The target was a DUF1854 domain-containing protein from a Bdellovibrionales bacterium, possibly a single domain of it: MEISTCKVSFDDAIESKTDLNAQPINLEFSIHGELLFNCQNKKIRIRVQKCFPWSKSDGYFSLRDDQDKEVVLVQAIQDLNLKSQNALLAALEASGFCFVVTDVLSVEEDFELRLWKVETLQGIRCFQTELMAWPRELSPGSLLIQDLAGDMYYVPQVSQLKASGQKWLAAFLD

The starting design was a 77-residue minibinder: SKEEILEEIEDDWREVQKKVLKPVRKLGLKAQEKLEKLIKEKASKKEIKSQHKKVMGYYYFYKGIDDYYNDLINLVN

This is the structural model for those sequences.
Amino acid sequence: MEISTCKVSFDDAIESKTDLNAQPINLEFSIHGELLFNCQNKKIRIRVQKCFPWSKSDGYFSLRDDQDKEVVLVQAIQDLNLKSQNALLAALEASGFCFVVTDVLSVEEDFELRLWKVETLQGIRCFQTELMAWPRELSPGSLLIQDLAGDMYYVPQVSQLKASGQKWLAAFLD
Amino acid sequence: SKEEILEEIEDDWREVQKKVLKPVRKLGLKAQEKLEKLIKEKASKKEIKSQHKKVMGYYYFYKGIDDYYNDLINLVN
Repeated sequence: MEISTCKVSFDDAIESKTDLNAQPINLEFSIHGELLFNCQNKKIRIRVQKCFPWSKSDGYFSLRDDQDKEVVLVQAIQDLNLKSQNALLAALEASGFCFVVTDVLSVEEDFELRLWKVETLQGIRCFQTELMAWPRELSPGSLLIQDLAGDMYYVPQVSQLKASGQKWLAAFLD
Repeated sequence: SKEEILEEIEDDWREVQKKVLKPVRKLGLKAQEKLEKLIKEKASKKEIKSQHKKVMGYYYFYKGIDDYYNDLINLVN
């Protein structure tokens, strides 16, 4: 019997081929809370990344190592045994974060970047955006700013910031 | 009272869903549609990875807010 080998990988743009010789995917947590992928008697620490979180929530999970390299792509959660499904879901529930801005300390331009210094519920943060990456108004008086790394900074209500913070944001409001 | 606190949380959550979560979902879906198009058109690996960061940014923002309200309700109960 000849076995067709092909890989499905998000890093290689999800080449749709059947891998009939694929090993079972085994996921578990270590006693230290690390998510481990068991591969050929080796345990690799991985993190789970959804490829299409908004419309394909039950599939396409890229399992990535400490160097942010994809180790394997899980096409459907049902392809995993129950233990691994539970481990994957638990890892997904632990992810999720946003920075809630409580004050704007400075917004300055340096070459082709905008440099932000803000106070957040999580502490003082400094981040960068492209000059053309304008804050988005989600609803009247609220702003969402996405930095170069993809992190989100949310201003719930500009009018509740200190007067100095409102002045820094004035250029982005119409 | 406990009931008054829960009602205020629920009302706030409903307002946030309307003013924040709904617009963010639209942006996230649009960003994901662009990602899917880039993959279909076999765009560069760098371009696909960059677009995916934008998609995940919207998703984590949505999830963080939604989870916050779920956690608040559970804490009060």

The binder's two helices lay across a target loop containing Phe52, Pro53 and Trp54, and reached toward Leu138 and Tyr154. Such exposed rings offer nonpolar surface to bury, with backbone groups alongside for hydrogen bonds. Every structure and binding effect here is a model's prediction, presumably a reasonable guess, and none was measured.

## Variant 1: R25H and Y59Q

Mutating R25H in helix 1 and Y59Q in helix 2 gave a large predicted loss. The binder's Arg25 had rested on target Trp54, while its Tyr59 covered Lys50, Pro53 and Trp54 and hydrogen-bonded to Lys50. The variant could not be placed reliably. Losing the tyrosine ring was a plausible cause, though either mutation could have contributed.

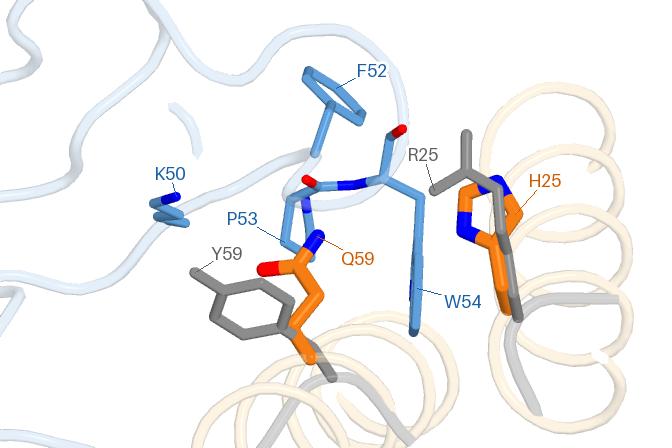
Y59Q and R25H laid onto the earlier pose near Lys50, Phe52, Pro53 and Trp54, with old side chains gray, new ones orange and target residues blue. Throughout, dashed lines are the polar contacts of just the one model drawn; the text follows the consensus of the predictions, so the two can differ.

## Variant 2: K45P and K54E

K45P and K54E, both in helix 2, left predicted binding about level. Proline gave up a glancing contact with target Asp11. Binder position 54 traded a backbone hydrogen bond to target Gln146 for a salt bridge with Arg136, and the binder's Lys53 took over the Gln146 bond. These exchanges may have cancelled out, and the starting design stayed.

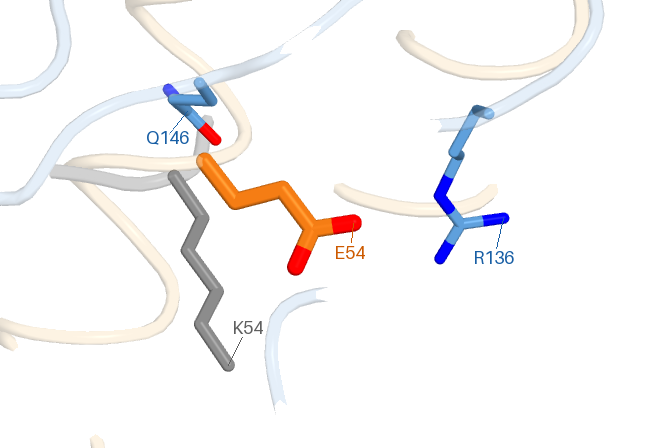
K54E with target Arg136 and Gln146.

## Variant 3: I39V and K53Q

With I39V and K53Q, the prediction hardly moved. Near the end of helix 1, Ile39 had touched target Ala13 and Phe52, whereas valine met Phe10, Ala13 and Ile14, so either branched side chain seemed to suit this greasy patch. The binder's Gln53 settled against target Ala149, which lysine had only grazed. Neither mutation was kept.

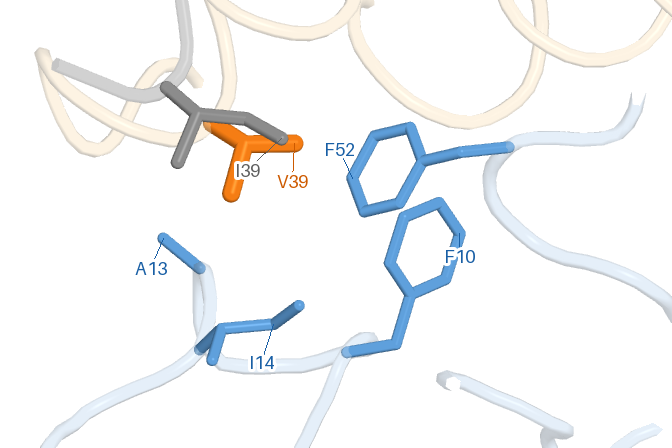
I39V among target Phe10, Ala13, Ile14 and Phe52.

## Variant 4: L27I and K63G

The pairing of L27I and K63G brought a large predicted loss. The binder's Leu27 had leaned on target Arg136, and its Lys63 had hydrogen-bonded to the backbone of Glu93 and Ser95. No dependable pose emerged. Glycine cannot make those side-chain bonds and tends to loosen helices, which may have mattered.

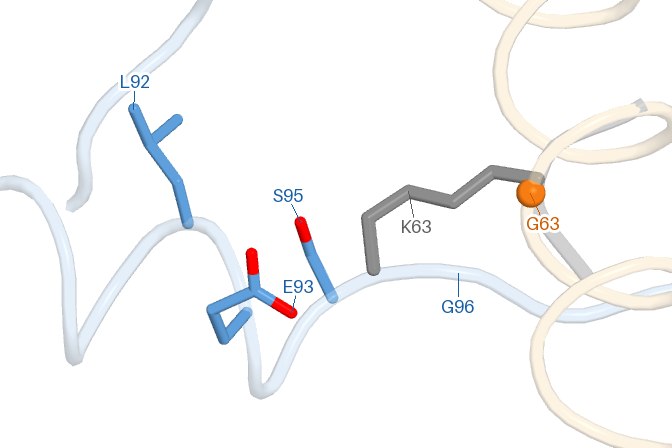
K63G laid onto the earlier pose beside target Leu92, Glu93, Ser95 and Gly96.

## Variant 5: R14Y and Y62H

R14Y and Y62H produced a large predicted gain, and this variant became the current lead. In helix 1, Tyr14 brushed target Phe111, where arginine had had no lasting partner. In helix 2, His62 kept tyrosine's contact with target Trp54 and added Ala149.

The whole binder also shifted. Helix 1 left target Arg136, Leu138 and Tyr154 and picked up Cys126, Gln128 and Leu148. The smaller ring at position 62 may have allowed this new seating, but neither mutation was tested alone.

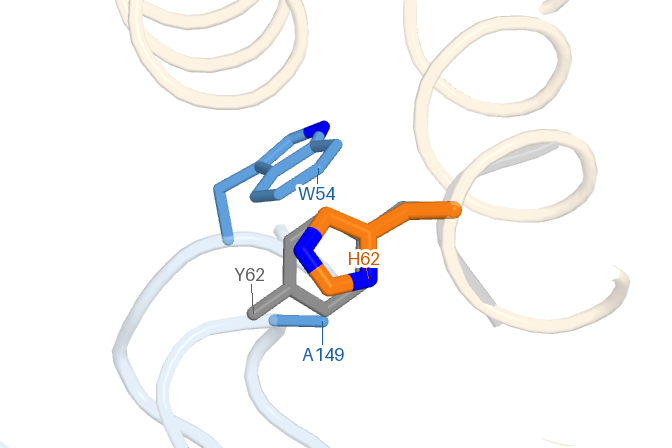
Y62H with target Trp54 and Ala149, the old binder laid onto the new pose.

## Variant 6: Y59N and N70M

A large predicted loss followed Y59N and N70M, both in helix 2. In the current lead, Tyr59 nestled among target Pro53, Trp54 and Phe97 and hydrogen-bonded to Asp151, while Asn70 bonded to the backbone of target Cys126. The variant's placement was uncertain. Asparagine probably could not fill the ring's space, and methionine lacks the amide that had made the backbone bond.

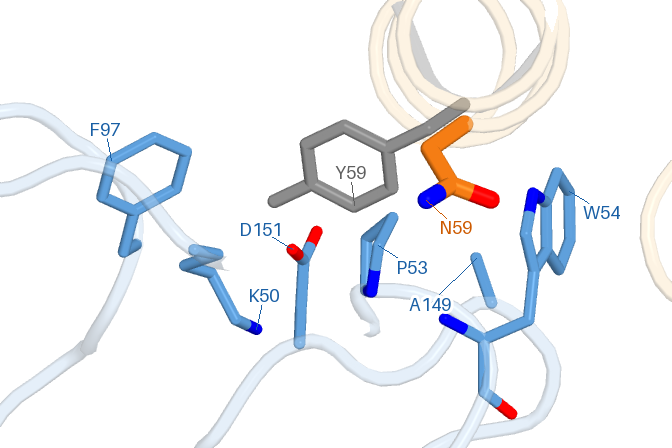
Y59N laid onto the earlier pose among target Lys50, Pro53, Trp54, Phe97, Ala149 and Asp151.

## Variant 7: Y59N and I73M

Combining Y59N with I73M also gave a large predicted loss. The binder's Ile73 had sat against target Cys126, and again no convincing complex formed. Replacing Tyr59 with a smaller amide had now gone badly alongside different partner mutations, suggesting that the aromatic ring was important.

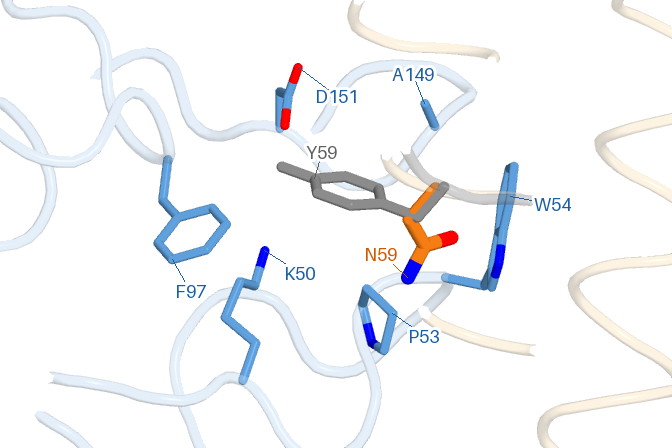
Y59N from this variant, laid onto the earlier pose near target Pro53, Trp54, Phe97 and Asp151.

## Variant 8: R25L, I48Y and V55S

For R25L, I48Y and V55S together, the predicted loss was large. The binder's Arg25 had lain against target Trp54 and Leu148, Ile48 against Phe10, and Val55 against Pro53. Tyrosine may have crowded Phe10, or serine may have covered Pro53 poorly, but without a trustworthy pose the cause stayed open.

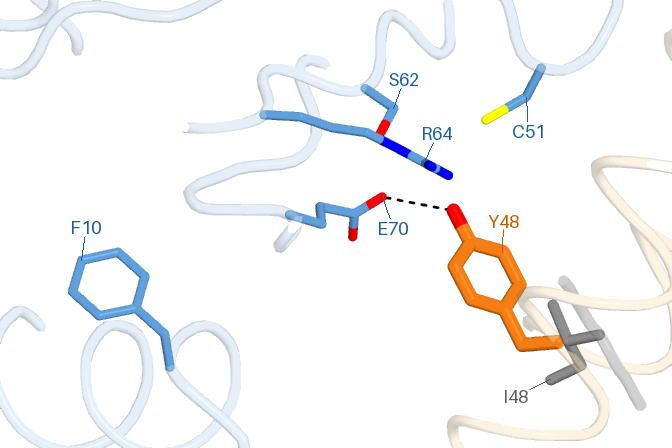
I48Y with target Phe10, Cys51, Ser62, Arg64 and Glu70.

## Variant 9: W13Q, K63R and N74D

W13Q, K63R and N74D made no real difference to predicted binding and were dropped. The binder's Gln13 lost tryptophan's contact with target Cys126, and its Asp74 let go of Ile124. Arg63 kept lysine's bond to the backbone of target Gly96, shedding both a salt bridge with Asp151 and an unfavorable approach to Arg125. The contacts did not show why so much could go at so little cost.

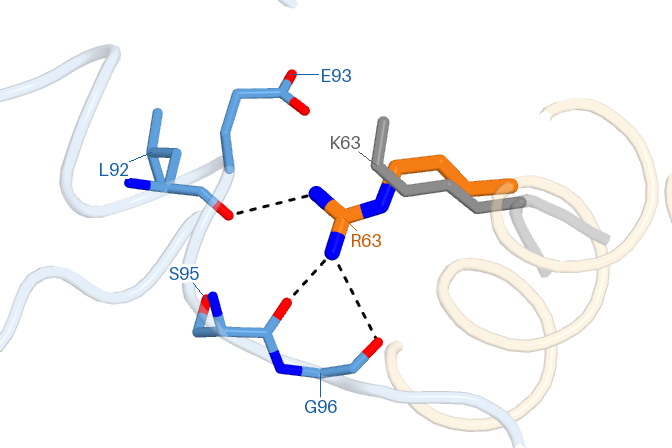
K63R near target Leu92, Glu93, Ser95 and Gly96, the old binder laid onto the new pose.

## Variant 10: R25I and H52M

R25I with H52M came out as a predicted loss. The binder's Ile25 still touched target Leu148 but no longer Trp54. In helix 2, Met52 kept histidine's contacts with target Phe10 and Gln49, but lost Cys51 and the hydrogen bond to the Lys50 backbone. The binder's Val55 also lost its backbone bond to Trp54, so a looser hold on that loop was a likely explanation.

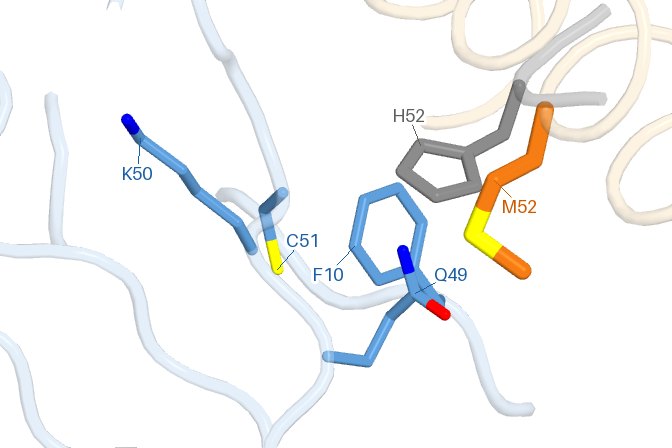
H52M beside target Phe10, Gln49, Lys50 and Cys51.

## Variant 11: W13F, Q32D and D66Q

Together, W13F, Q32D and D66Q yielded a predicted gain and became part of the current lead. The binder's Phe13 preserved the contact with target Cys126. Its Asp32 kept glutamine's bonds to target Trp54 and Ser55 and added one to the Ser55 backbone, as suits a carboxylate facing a loop's NH groups.

In helix 2, Asp66 had sat near the like-charged target Asp147, whereas neutral Gln66 hydrogen-bonded to Gln128. The binder's Tyr14 also engaged target Asp110 and Leu115. Any of these could have helped.

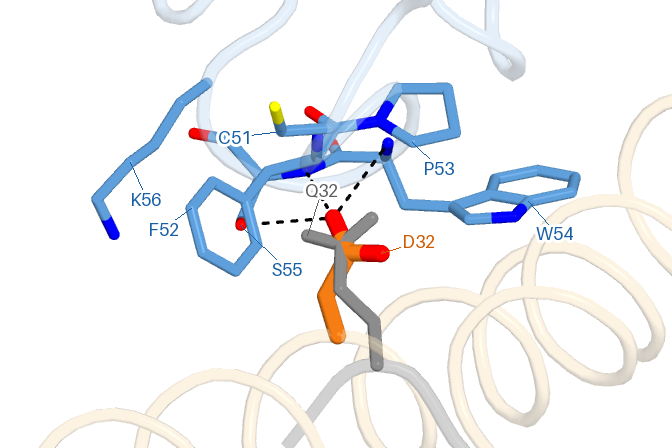
Q32D against the target loop from Cys51 to Lys56.

## Variant 12: Q17T and R25S

Shortening side chains in helix 1 with Q17T and R25S led to a predicted gain, and both were carried forward. Thr17 stayed against target Gln128. Ser25 still met target Trp54 and Leu148, though arginine's salt bridge with Glu130 and bond to the Leu148 backbone were gone. The binder's Lys22 now paired with Glu130, perhaps making the long arginine unnecessary.

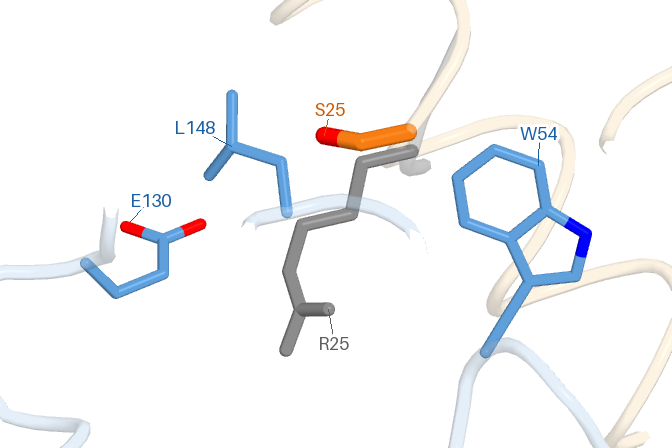
R25S with target Trp54, Glu130 and Leu148.

## Variant 13: T17M, S25R and N74E

The mutations T17M, S25R and N74E resulted in a predicted loss. The binder's Met17 reached target Leu113 as well as Gln128, and its Glu74 kept a bond to the Ile124 backbone but lost asparagine's snug fit there. Arg25 reclaimed target Glu130, while the binder's Lys22 switched to Glu112. The added contacts did not explain the loss, though it was consistent with a preference for short side chains at 17 and 25.

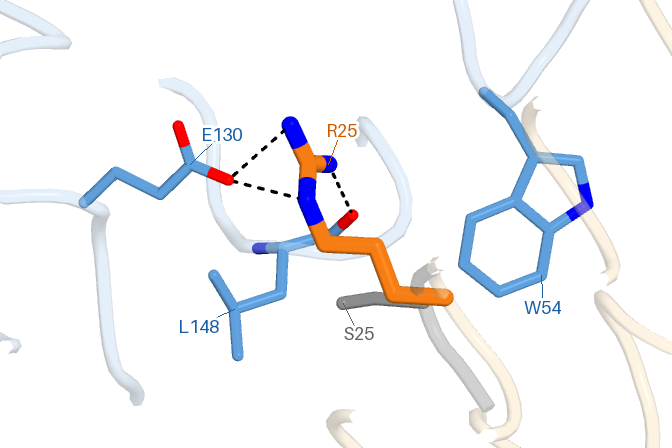
S25R with target Trp54, Glu130 and Leu148.

## Variant 14: L29R and N74L

Predicted binding was essentially unchanged by L29R and N74L, and the current lead stood. The binder's Arg29 retained leucine's contact with target Trp54 but not Ser55. Near the end of helix 2, Leu74 exchanged a hydrogen bond to the target's Ile124 backbone for nonpolar contact with Gly123 and Ile124. Both positions appeared tolerant.

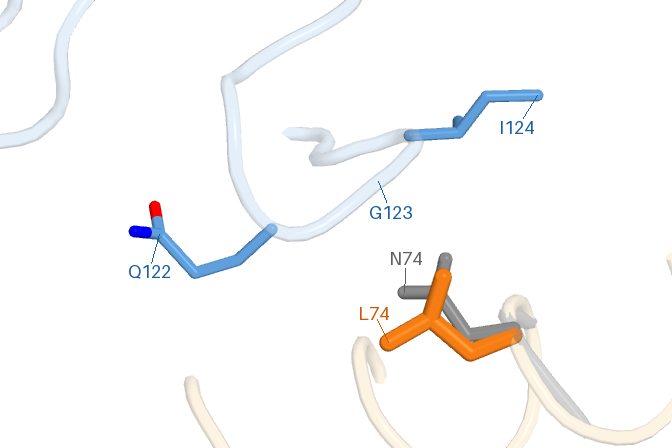
N74L beside target Gln122, Gly123 and Ile124.

## Variant 15: F13E and G28M

Introducing F13E and G28M into helix 1 caused a large predicted loss. Glu13 left target Cys126 and hydrogen-bonded to Gln128. Met28 pressed against target Trp54 and Ala149, where glycine had only skimmed Trp54. Meanwhile the binder's Ser25 lost Trp54 and Leu148, and its Val55 lost the backbone bond to Trp54. Since glutamine at 13 had been tolerated in an earlier combination, methionine's bulk was a reasonable suspect, as was the new charge.

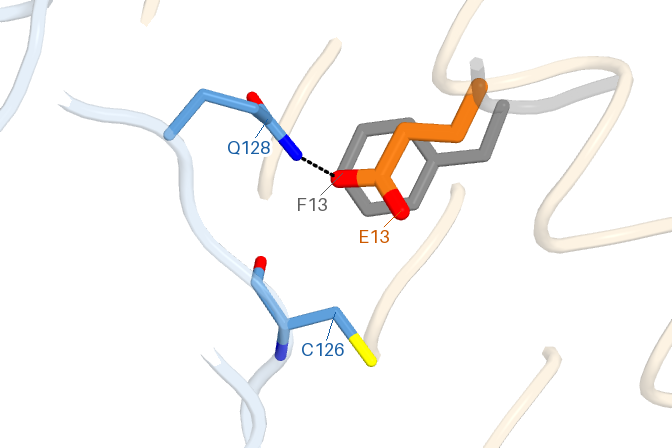
F13E with target Cys126 and Gln128.

## Variant 16: L21I and V55A

L21I plus V55A registered a predicted loss. The binder's Ile21 sat more firmly on target Leu148 than leucine had, and its Ala55 kept valine's contacts with Pro53 and the backbone bond to Trp54. Elsewhere, the binder's Lys18 lost its salt bridge with target Asp110, and its Ser25 slipped off Leu148. Alanine may have covered Pro53 less fully, but the mutated residues' contacts gave no clear cause.

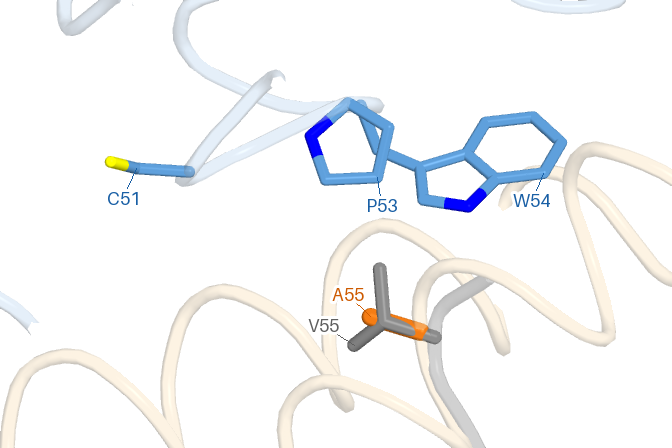
V55A with target Cys51, Pro53 and Trp54.

## The final design

Variant 12 was the best overall, with a confidently modelled interface and a large predicted gain over the start. It carried W13F, R14Y, Q17T, R25S, Q32D, Y62H and D66Q.

Its sequence was: SKEEILEEIEDDFYEVTKKVLKPVSKLGLKADEKLEKLIKEKASKKEIKSQHKKVMGYYYFHKGIQDYYNDLINLVN

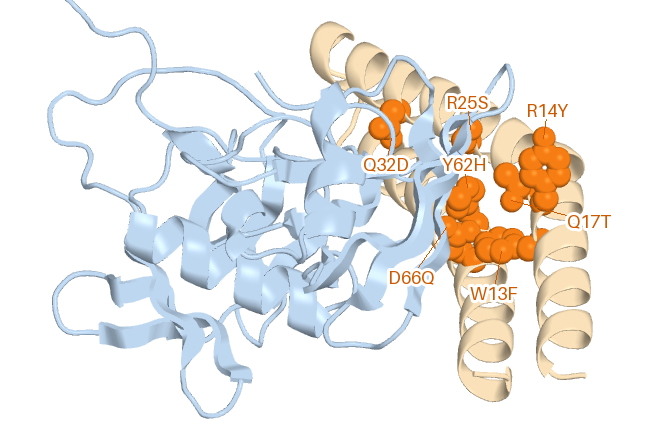
The final complex, with the target pale blue, the binder pale orange and side chains that differ from the start as orange spheres.

## What this target wants

The predictions favored a binder that enclosed the target's Phe52 to Ser55 loop, Trp54 above all. On the binder, that meant tyrosine at 59 against target Pro53, Trp54 and Phe97, a compact histidine at 62, and valine at 55. Binder His52 and Asp32 supplied hydrogen bonds to the target backbone in and beside that loop.

Along the neighboring target strands, the favored designs placed aromatic rings at binder positions 13 and 14, short polar side chains at 17 and 25, and a neutral amide at 66. The binder's Lys18 and Lys22 met the acidic target residues Asp110, Glu112 and Glu130, while its Asn70 bonded to the Cys126 backbone.

Because mutations always came in groups, these preferences remain inferences. The predictions argued most consistently against replacing the binder's Tyr59 with a smaller amide. More tentatively, they disfavored shrinking Val55, removing the hydrogen-bonding side chains at 52 and 63, or adding bulk at 28 beside the target's Trp54.